Engineer: The target is an ArsR family transcriptional regulator from Acetobacteraceae: MSFADLLAEDRRLVILRALAEDHDFSLNDGTLKRVLAHFGHGVSRSMVRGDLQWLADQRLLRLERIGGGGGELWVATLTEDGADVARGRPHPGVARPAPG

The starting nanobody, numbered sequentially, is: DVQLVESGGGLVQPGGSLRLSCAYSGSGASNLDFDWYRQAPGKERELVAGILRGPRRGADSTNYADSVKGRFTISRDSAKNTVYLQMNSLKPEDTAVYYCNAQPTRAYSDADYWGQGTQVTVSS

Predicted structure:
Amino acid sequence: MSFADLLAEDRRLVILRALAEDHDFSLNDGTLKRVLAHFGHGVSRSMVRGDLQWLADQRLLRLERIGGGGGELWVATLTEDGADVARGRPHPGVARPAPG
Amino acid sequence: DVQLVESGGGLVQPGGSLRLSCAYSGSGASNLDFDWYRQAPGKERELVAGILRGPRRGADSTNYADSVKGRFTISRDSAKNTVYLQMNSLKPEDTAVYYCNAQPTRAYSDADYWGQGTQVTVSS
């Protein structure tokens, strides 16, 4: 497993946890980029969208793309499986929470 | 709309302290994340500190630029609708206009609100 793979796994966990803590279990890519930066992942919007697409492909979140002429907004909504993984269920490609 | 008003800037000697305030109000002000940015003359605006609204039962999450870690503290007083930046051990390189920035945490909002800025000058 490469260092890049470890970083991506950690970003994905941060995303799932942020969604699980949100009142509506739903956040957009701009907000998630900001959350990732707070947790040490200063990554581009494109990288955030790559993570969101990967998580959607794993059915850990649902992804809605909305927008008009000024730009696209990607809205992620946590699934039941995504919530389980955020709480610690093992999933290939998502980091495990620290033991506690 | 959310309105942001910064205050607390001024002139201070190196090693001194200042506390900046960002008072927030308006519709939609209940679910906000905040950042402090600064911009020195001739430089690009840079992130200084951020605070994410915590869960209802949990504490807010904070982060800091490496250049201010250990010296600056961001905090929120929701009862006063105010975010603070406590700046200790100030250095001349901290001289800048400091801006409060707020973003709603709602999924379908792309709004981004800025205050007008407050000048901080650290001079020997």

Analyst: All structures and binding effects here are inferred by computation rather than observed.

Engineer: The first trial swaps binder R to T at position 56, R to K at 106 and A to K at 107. R56 rests against target H23, R106 grazes target N28, and A107 contacts target S26, L27 and N28. Would the binder hold more firmly?

Analyst: Less firmly, the prediction says. No reliable pose emerges, so the cause is unclear.

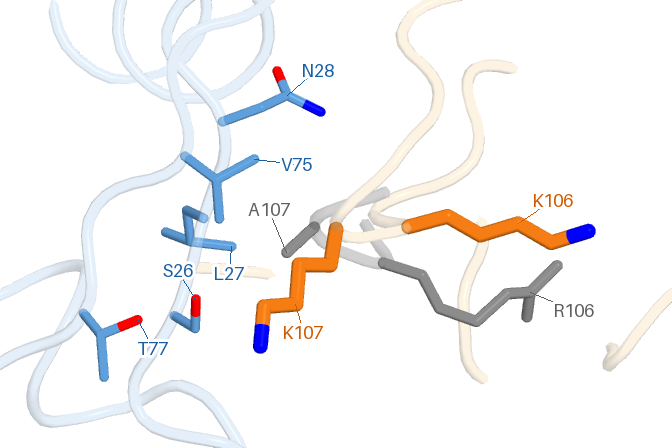
A to K at 107 and R to K at 106 near target S26, L27 and N28, with old side chains gray, new ones orange and target residues blue. Each close-up shows one of several predicted models, with close polar atoms joined by dashes; the text follows the consensus of the predictions, so the two can differ.

Engineer: Next come A to I at 29, L to I at 52 and G to F at 54. Only L52 has steady contacts, with target V35 and H38. True or false: this favors binding.

Analyst: True, as predicted, and all three carry forward. I29 makes no steady contact, I52 keeps the same partners, and F54 settles against target E21 and F39. That added aromatic packing plausibly helps, though it is not isolated.

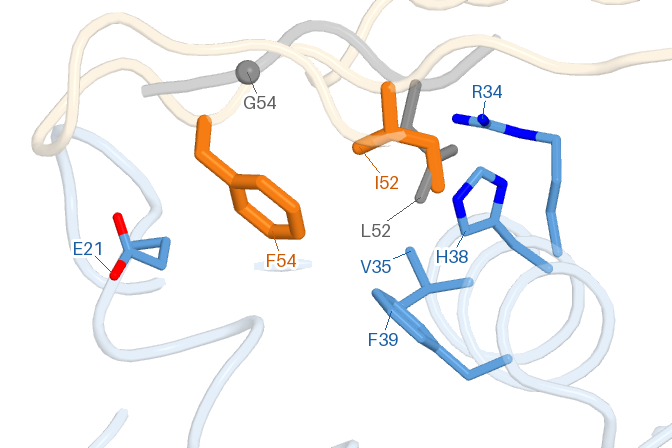
L to I at 52 and G to F at 54, with target E21, V35, H38 and F39.

Engineer: Take F to N at 54, P to H at 55 and R to D at 56. F54 packs against target E21 and F39, P55 skims E21 through H23, and R56 hydrogen-bonds to the target backbone there. Is this beneficial?

Analyst: It is predicted to be highly detrimental, with no dependable pose. Losing the ring and bringing negative charge near target E21 and D22 could both hurt.

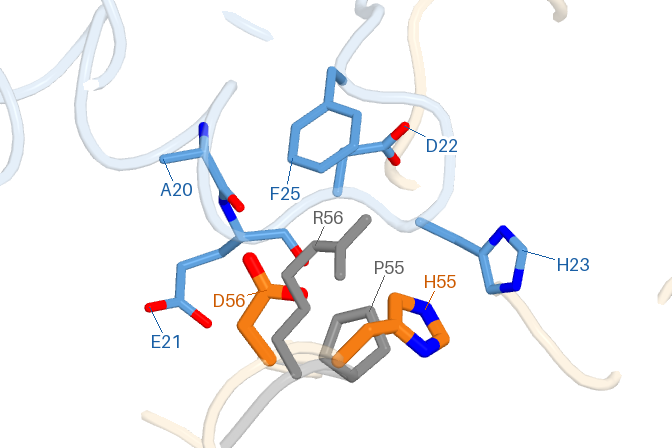
R to D at 56 and P to H at 55, overlaid on the earlier pose beside target A20 through H23.

Engineer: Consider I to E at 52, T to I at 105 and S to R at 109. I52 contacts target V35 and H38, T105 brushes D22, L27 and R34, and S109's backbone bonds to N28. Does this retain, exceed or fall short of the running best?

Analyst: Its predicted binding falls far short, and the pose is uncertain. A charge against nonpolar target V35 is one possible cost.

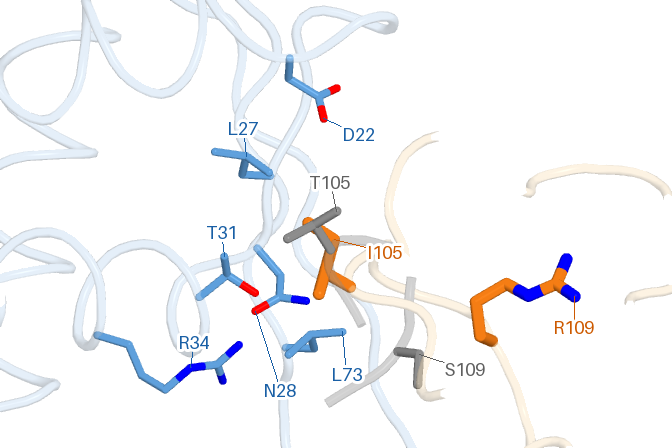
T to I at 105 and S to R at 109, near target L27, N28 and R34.

Engineer: Now R to S at 56, T to I at 105 and A to W at 107. R56 grips target A20 through H23, T105 has only glancing contacts, and A107 meets target S26 and N28. Does this favor binding?

Analyst: It strongly disfavors predicted binding. Without a trustworthy pose, lost arginine contacts and crowding by tryptophan remain guesses.

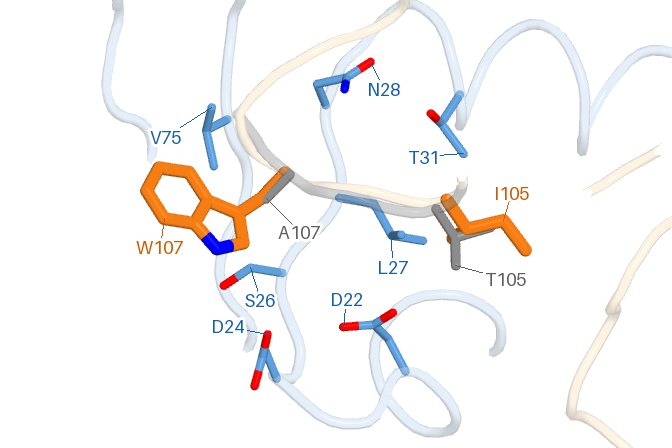
A to W at 107 and T to I at 105, near target S26, L27 and N28.

Engineer: Suppose R to A at 57 and P to S at 104. R57 forms a salt bridge with target E21, and P104 grazes target T31. Stronger or weaker?

Analyst: Much stronger in the prediction, so both stay. A57 bonds to target E21 through its backbone, while S104 still only grazes T31. Binder R56 gains packing with target H23, and binder Y108 with target E64. The loops may seat better, outweighing the lost salt bridge.

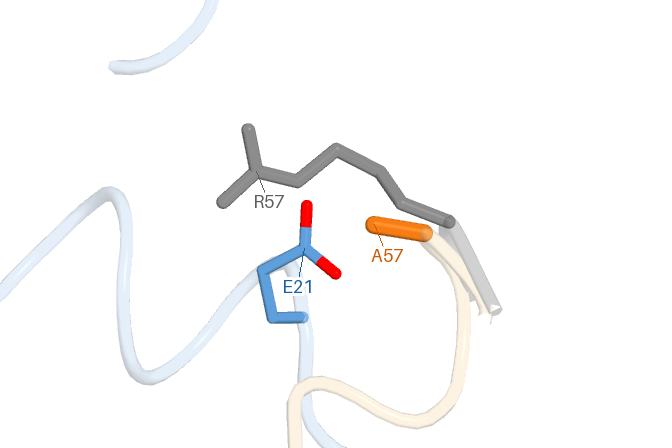
R to A at 57, beside target E21.

Engineer: Then D to E at 35 and A to G at 107. D35 pairs with target R34's charge, and A107 touches target S26 and bonds to N28. Would the hold be firmer?

Analyst: The predicted hold is much weaker. E35 hardly reaches target R34, and G107 bonds to S26's backbone in place of N28. Binder R106 gains a salt bridge to target D24, but disturbed geometry at the swapped sites apparently costs more.

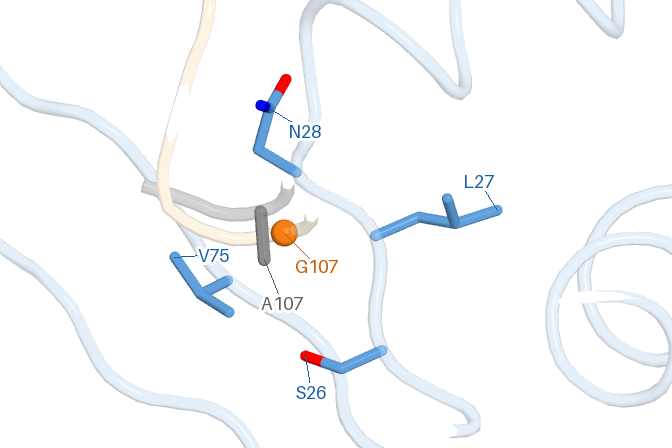
A to G at 107, near target S26 and N28.

Engineer: This trial has S to D at 30, R to Y at 53 and A to S at 57. Only A57 steadily touches the target, at E21. True or false: binding benefits.

Analyst: True by prediction, and all three are kept. D30 and Y53 make no steady contact. S57 adds a side-chain hydrogen bond to target E21, and binder R56 trades a bond to target A20 for one with E21's backbone. A hydroxyl suits a carboxylate, which may explain the gain.

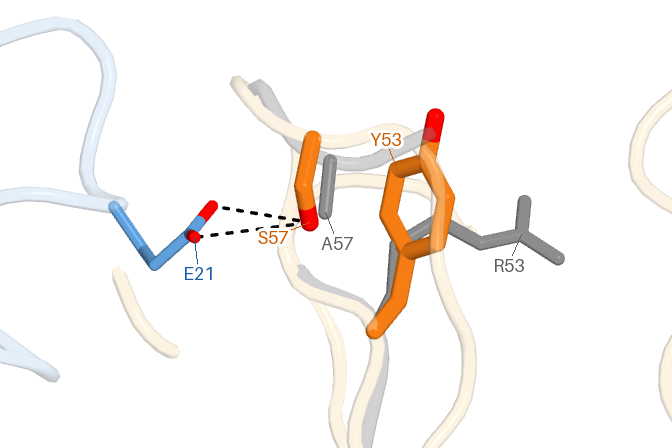
A to S at 57 and R to Y at 53, with target E21.

Engineer: What about I to V at 52, T to S at 105 and R to Y at 106? I52 lies against target V35 and H38, T105 against T31, and R106 skims N28. Are these helpful?

Analyst: They are predicted to be detrimental. V52 loses target V35, S105 merely brushes T31, and Y106 still skims N28. The shortened side chains probably leave packing looser.

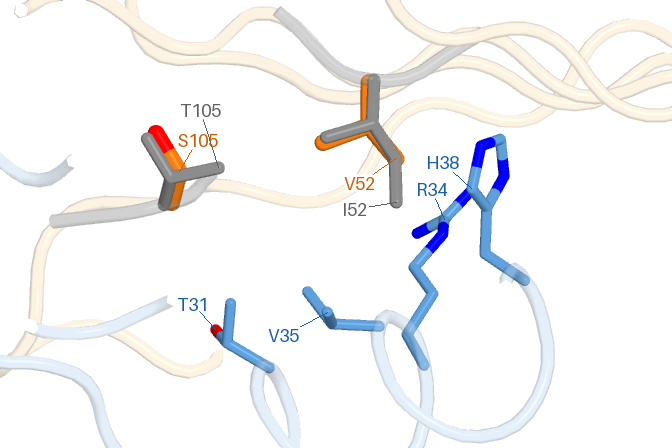
T to S at 105 and I to V at 52, with target T31, V35 and H38.

Engineer: Take D to T at 33, I to W at 52 and T to V at 105. D33 forms a salt bridge with target R34, I52 contacts V35 and H38, and T105 contacts T31. How does this compare with the running best?

Analyst: Modelled binding falls short. T33 packs against target R34, V105 keeps T31, and W52 spreads onto T31 and R34. Binder D35 and N101 gain bonds to target R34, while binder Y108 loses packing with target E64. Tryptophan's bulk may shift the fit, but the contacts identify no single cause.

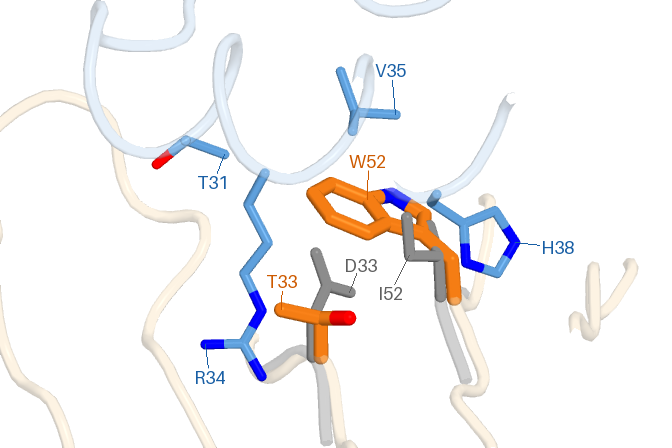
I to W at 52 and D to T at 33, with target T31, R34, V35 and H38.

Engineer: Next are T to D at 105 and R to L at 106, which respectively pack against target T31 and graze N28. Favorable or unfavorable?

Analyst: Unfavorable for predicted binding. L106 gains a backbone bond to target N28, but D105 lies near target D22, where like charges probably repel.

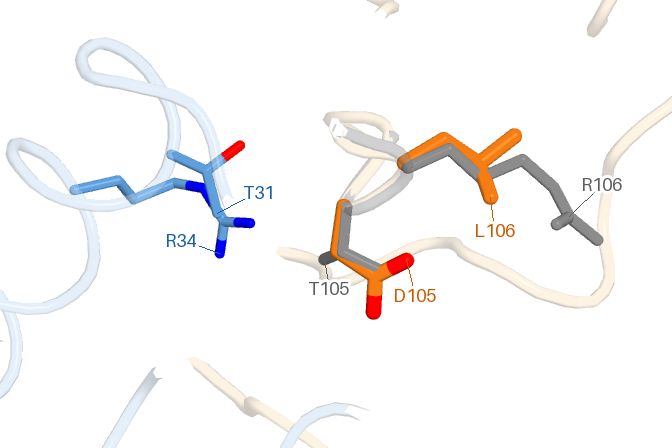
T to D at 105 and R to L at 106, with target T31 and R34.

Engineer: Suppose I to D at 52, F to Y at 54 and P to L at 55. I52 covers target V35 and H38, F54 meets E21 and F39, and P55 meets E21 and H23. A stronger binder or a weaker one?

Analyst: Far weaker, as modelled. D52 and binder D35 form salt bridges with target R34, but Y54 loses target F39, L55 barely makes contact, and binder S61 loses its bonds to target H38. Charge pairing seems a poor replacement for that close fit.

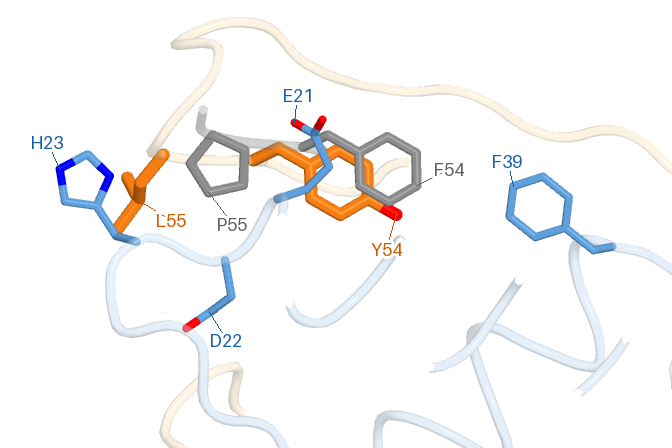
P to L at 55 and F to Y at 54, with target E21, H23 and F39.

Engineer: Now Y to V at 108 alone. Y108 hydrogen-bonds to target E64 and packs against E64, I66 and V75. Would the grip tighten?

Analyst: It is predicted to loosen. V108 keeps only target I66, presumably lacking both the ring's reach and the hydroxyl that bonds to E64.

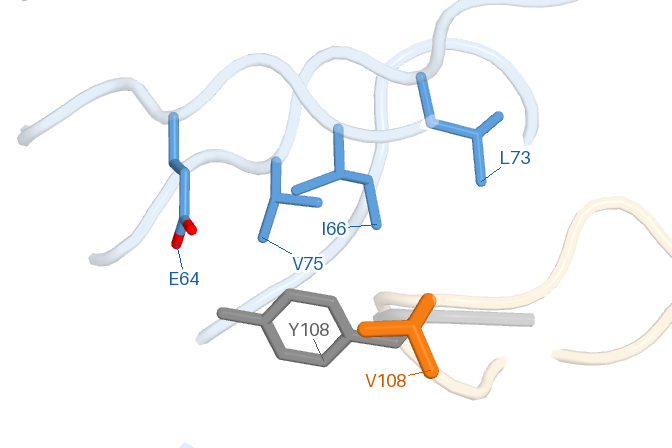
Y to V at 108, with target E64, I66 and V75.

Engineer: Consider F to N at 54, Q to Y at 103 and T to W at 105. F54 contacts target E21 and F39, Q103 bonds to R34, and T105 rests on T31. True or false: this aids binding.

Analyst: False; predicted binding drops sharply and no convincing pose forms. Lost aromatic packing or added CDR3 bulk could be responsible.

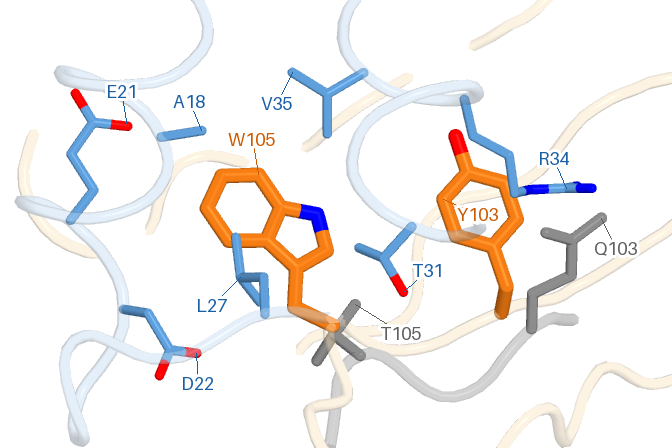
T to W at 105 and Q to Y at 103, near target L27, T31 and R34.

Engineer: Then R to S at 56 and S to G at 57. R56 engages target E21 through H23 and F25, and S57 bonds to E21. Is this beneficial?

Analyst: It is computed to be detrimental. S56 only packs against target E21, and G57 has no steady contact. The lost hydrogen bonds likely matter.

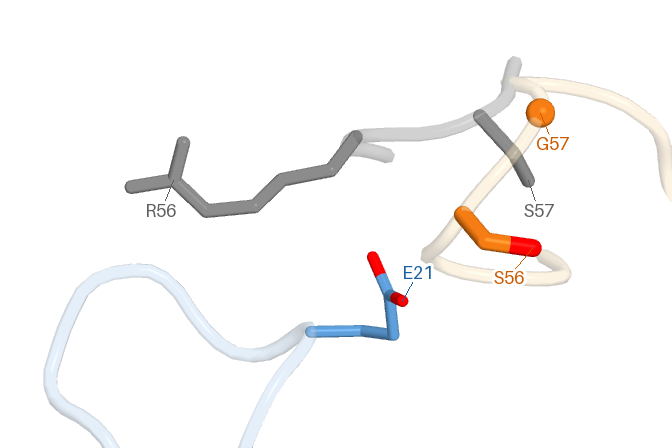
R to S at 56 and S to G at 57 near target E21, with the old binder overlaid on the new pose.

Engineer: Here are S to N at 57, T to W at 105 and Y to H at 108. S57 bonds to target E21, T105 touches T31, and Y108 spans E64, I66 and V75. Does this match, exceed or trail the running best?

Analyst: Predicted binding trails far behind. N57 still bonds to target E21, and W105 reaches widely, from E21 to V35. However, H108 keeps only target I66, and binder P55 loses its packing. The tryptophan may displace neighboring contacts.

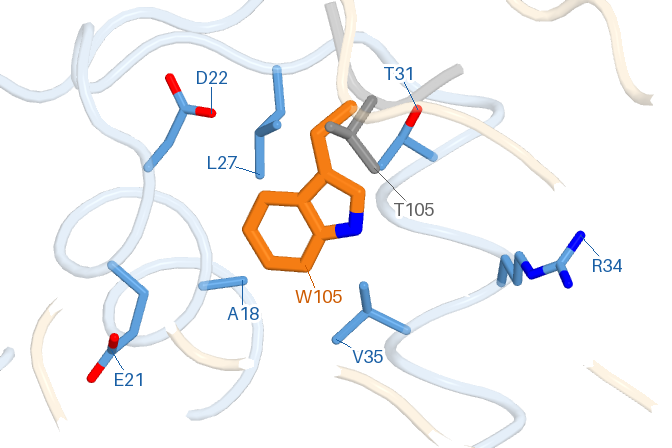
T to W at 105, among target E21, D22, L27, T31 and V35.

Engineer: What of R to L at 56 alone? R56 packs along target E21, D22, H23 and F25, bonding to the backbone of E21 through H23. Does the swap favor binding?

Analyst: The prediction disfavors it. L56 keeps the backbone bond to target E21 and most packing, but loses H23 and the bond to D22. Arginine's hydrogen-bonding tip seems to supply what leucine cannot.

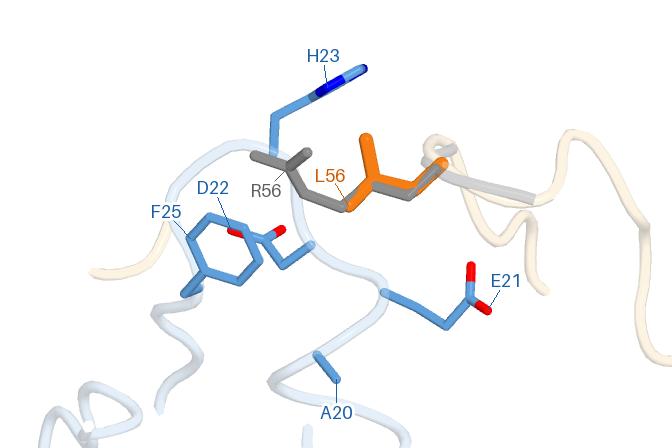
R to L at 56, with target E21, D22, H23 and F25.

Engineer: Suppose F to I at 54 and D to E at 110. F54 contacts target E21 and F39, and D110 brushes L73. Stronger or weaker?

Analyst: Weaker, by prediction. E110 gains a salt bridge to target R45 and packs against L73, but I54 misses F39, and binder P55 and R56 lose packing with target H23. The ring may help position that whole loop.

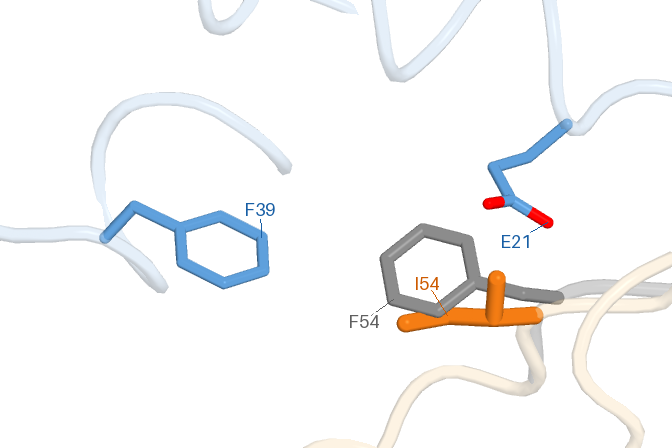
F to I at 54, with target E21 and F39.

Engineer: Take D to T at 33 alone, where D33 forms a salt bridge with target R34. Would the binder hold more firmly?

Analyst: More firmly in the prediction, and the swap stays. T33 packs against target R34 while binder D35 takes up the salt bridge, so one acidic partner may suffice. The earlier setback containing this swap probably came from its companions.

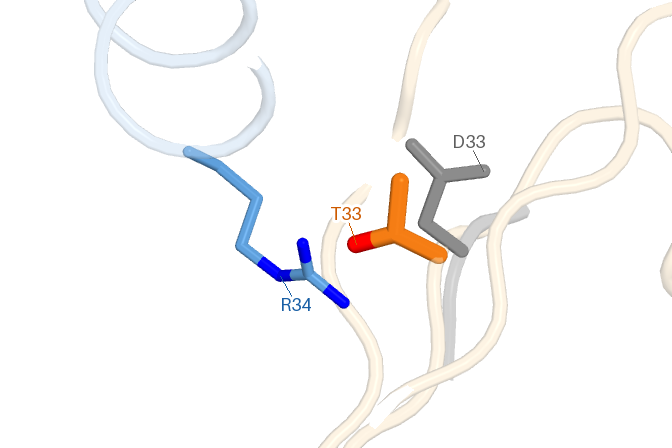
D to T at 33, beside target R34.

Engineer: Which design is best overall?

Analyst: This one, with a confidently modelled interface and far better predicted binding than the start: DVQLVESGGGLVQPGGSLRLSCAYSGSGIDNLTFDWYRQAPGKERELVAGIIYFPRSGADSTNYADSVKGRFTISRDSAKNTVYLQMNSLKPEDTAVYYCNAQSTRAYSDADYWGQGTQVTVSS

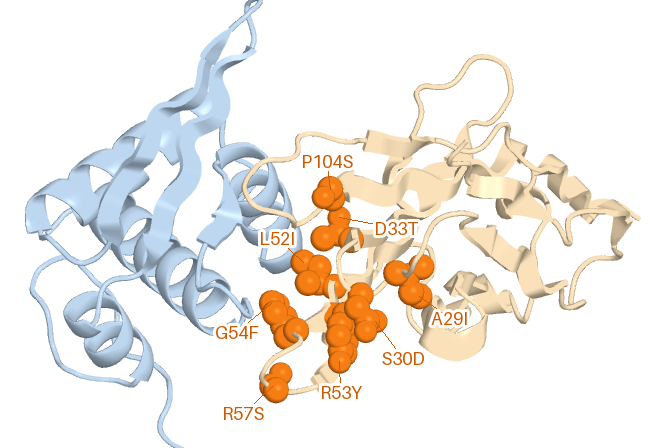
The final complex, with the target pale blue, the binder pale orange and side chains changed from the start as orange spheres.

Engineer: What does this target want from a binder?

Analyst: In CDR2, the predictions favor isoleucine at 52 against target V35 and H38, phenylalanine at 54 against target F39, arginine at 56 along the target's E21 to F25 stretch, and a small hydrogen-bonding residue at 57. Target R34 suits aspartate at 35 with threonine at 33, while binder S61 and N63 bond to target H38.

In CDR3, they favor threonine at 105 against target T31, backbone bonds from 107 and 109 to target N28, and tyrosine at 108 across target E64, I66 and V75. The clearest things to avoid are leucine at 56 and valine at 108. Combined swaps also argue against acids at 52 or 105, tryptophan at 52, 105 or 107, and trading close packing for extra salt bridges.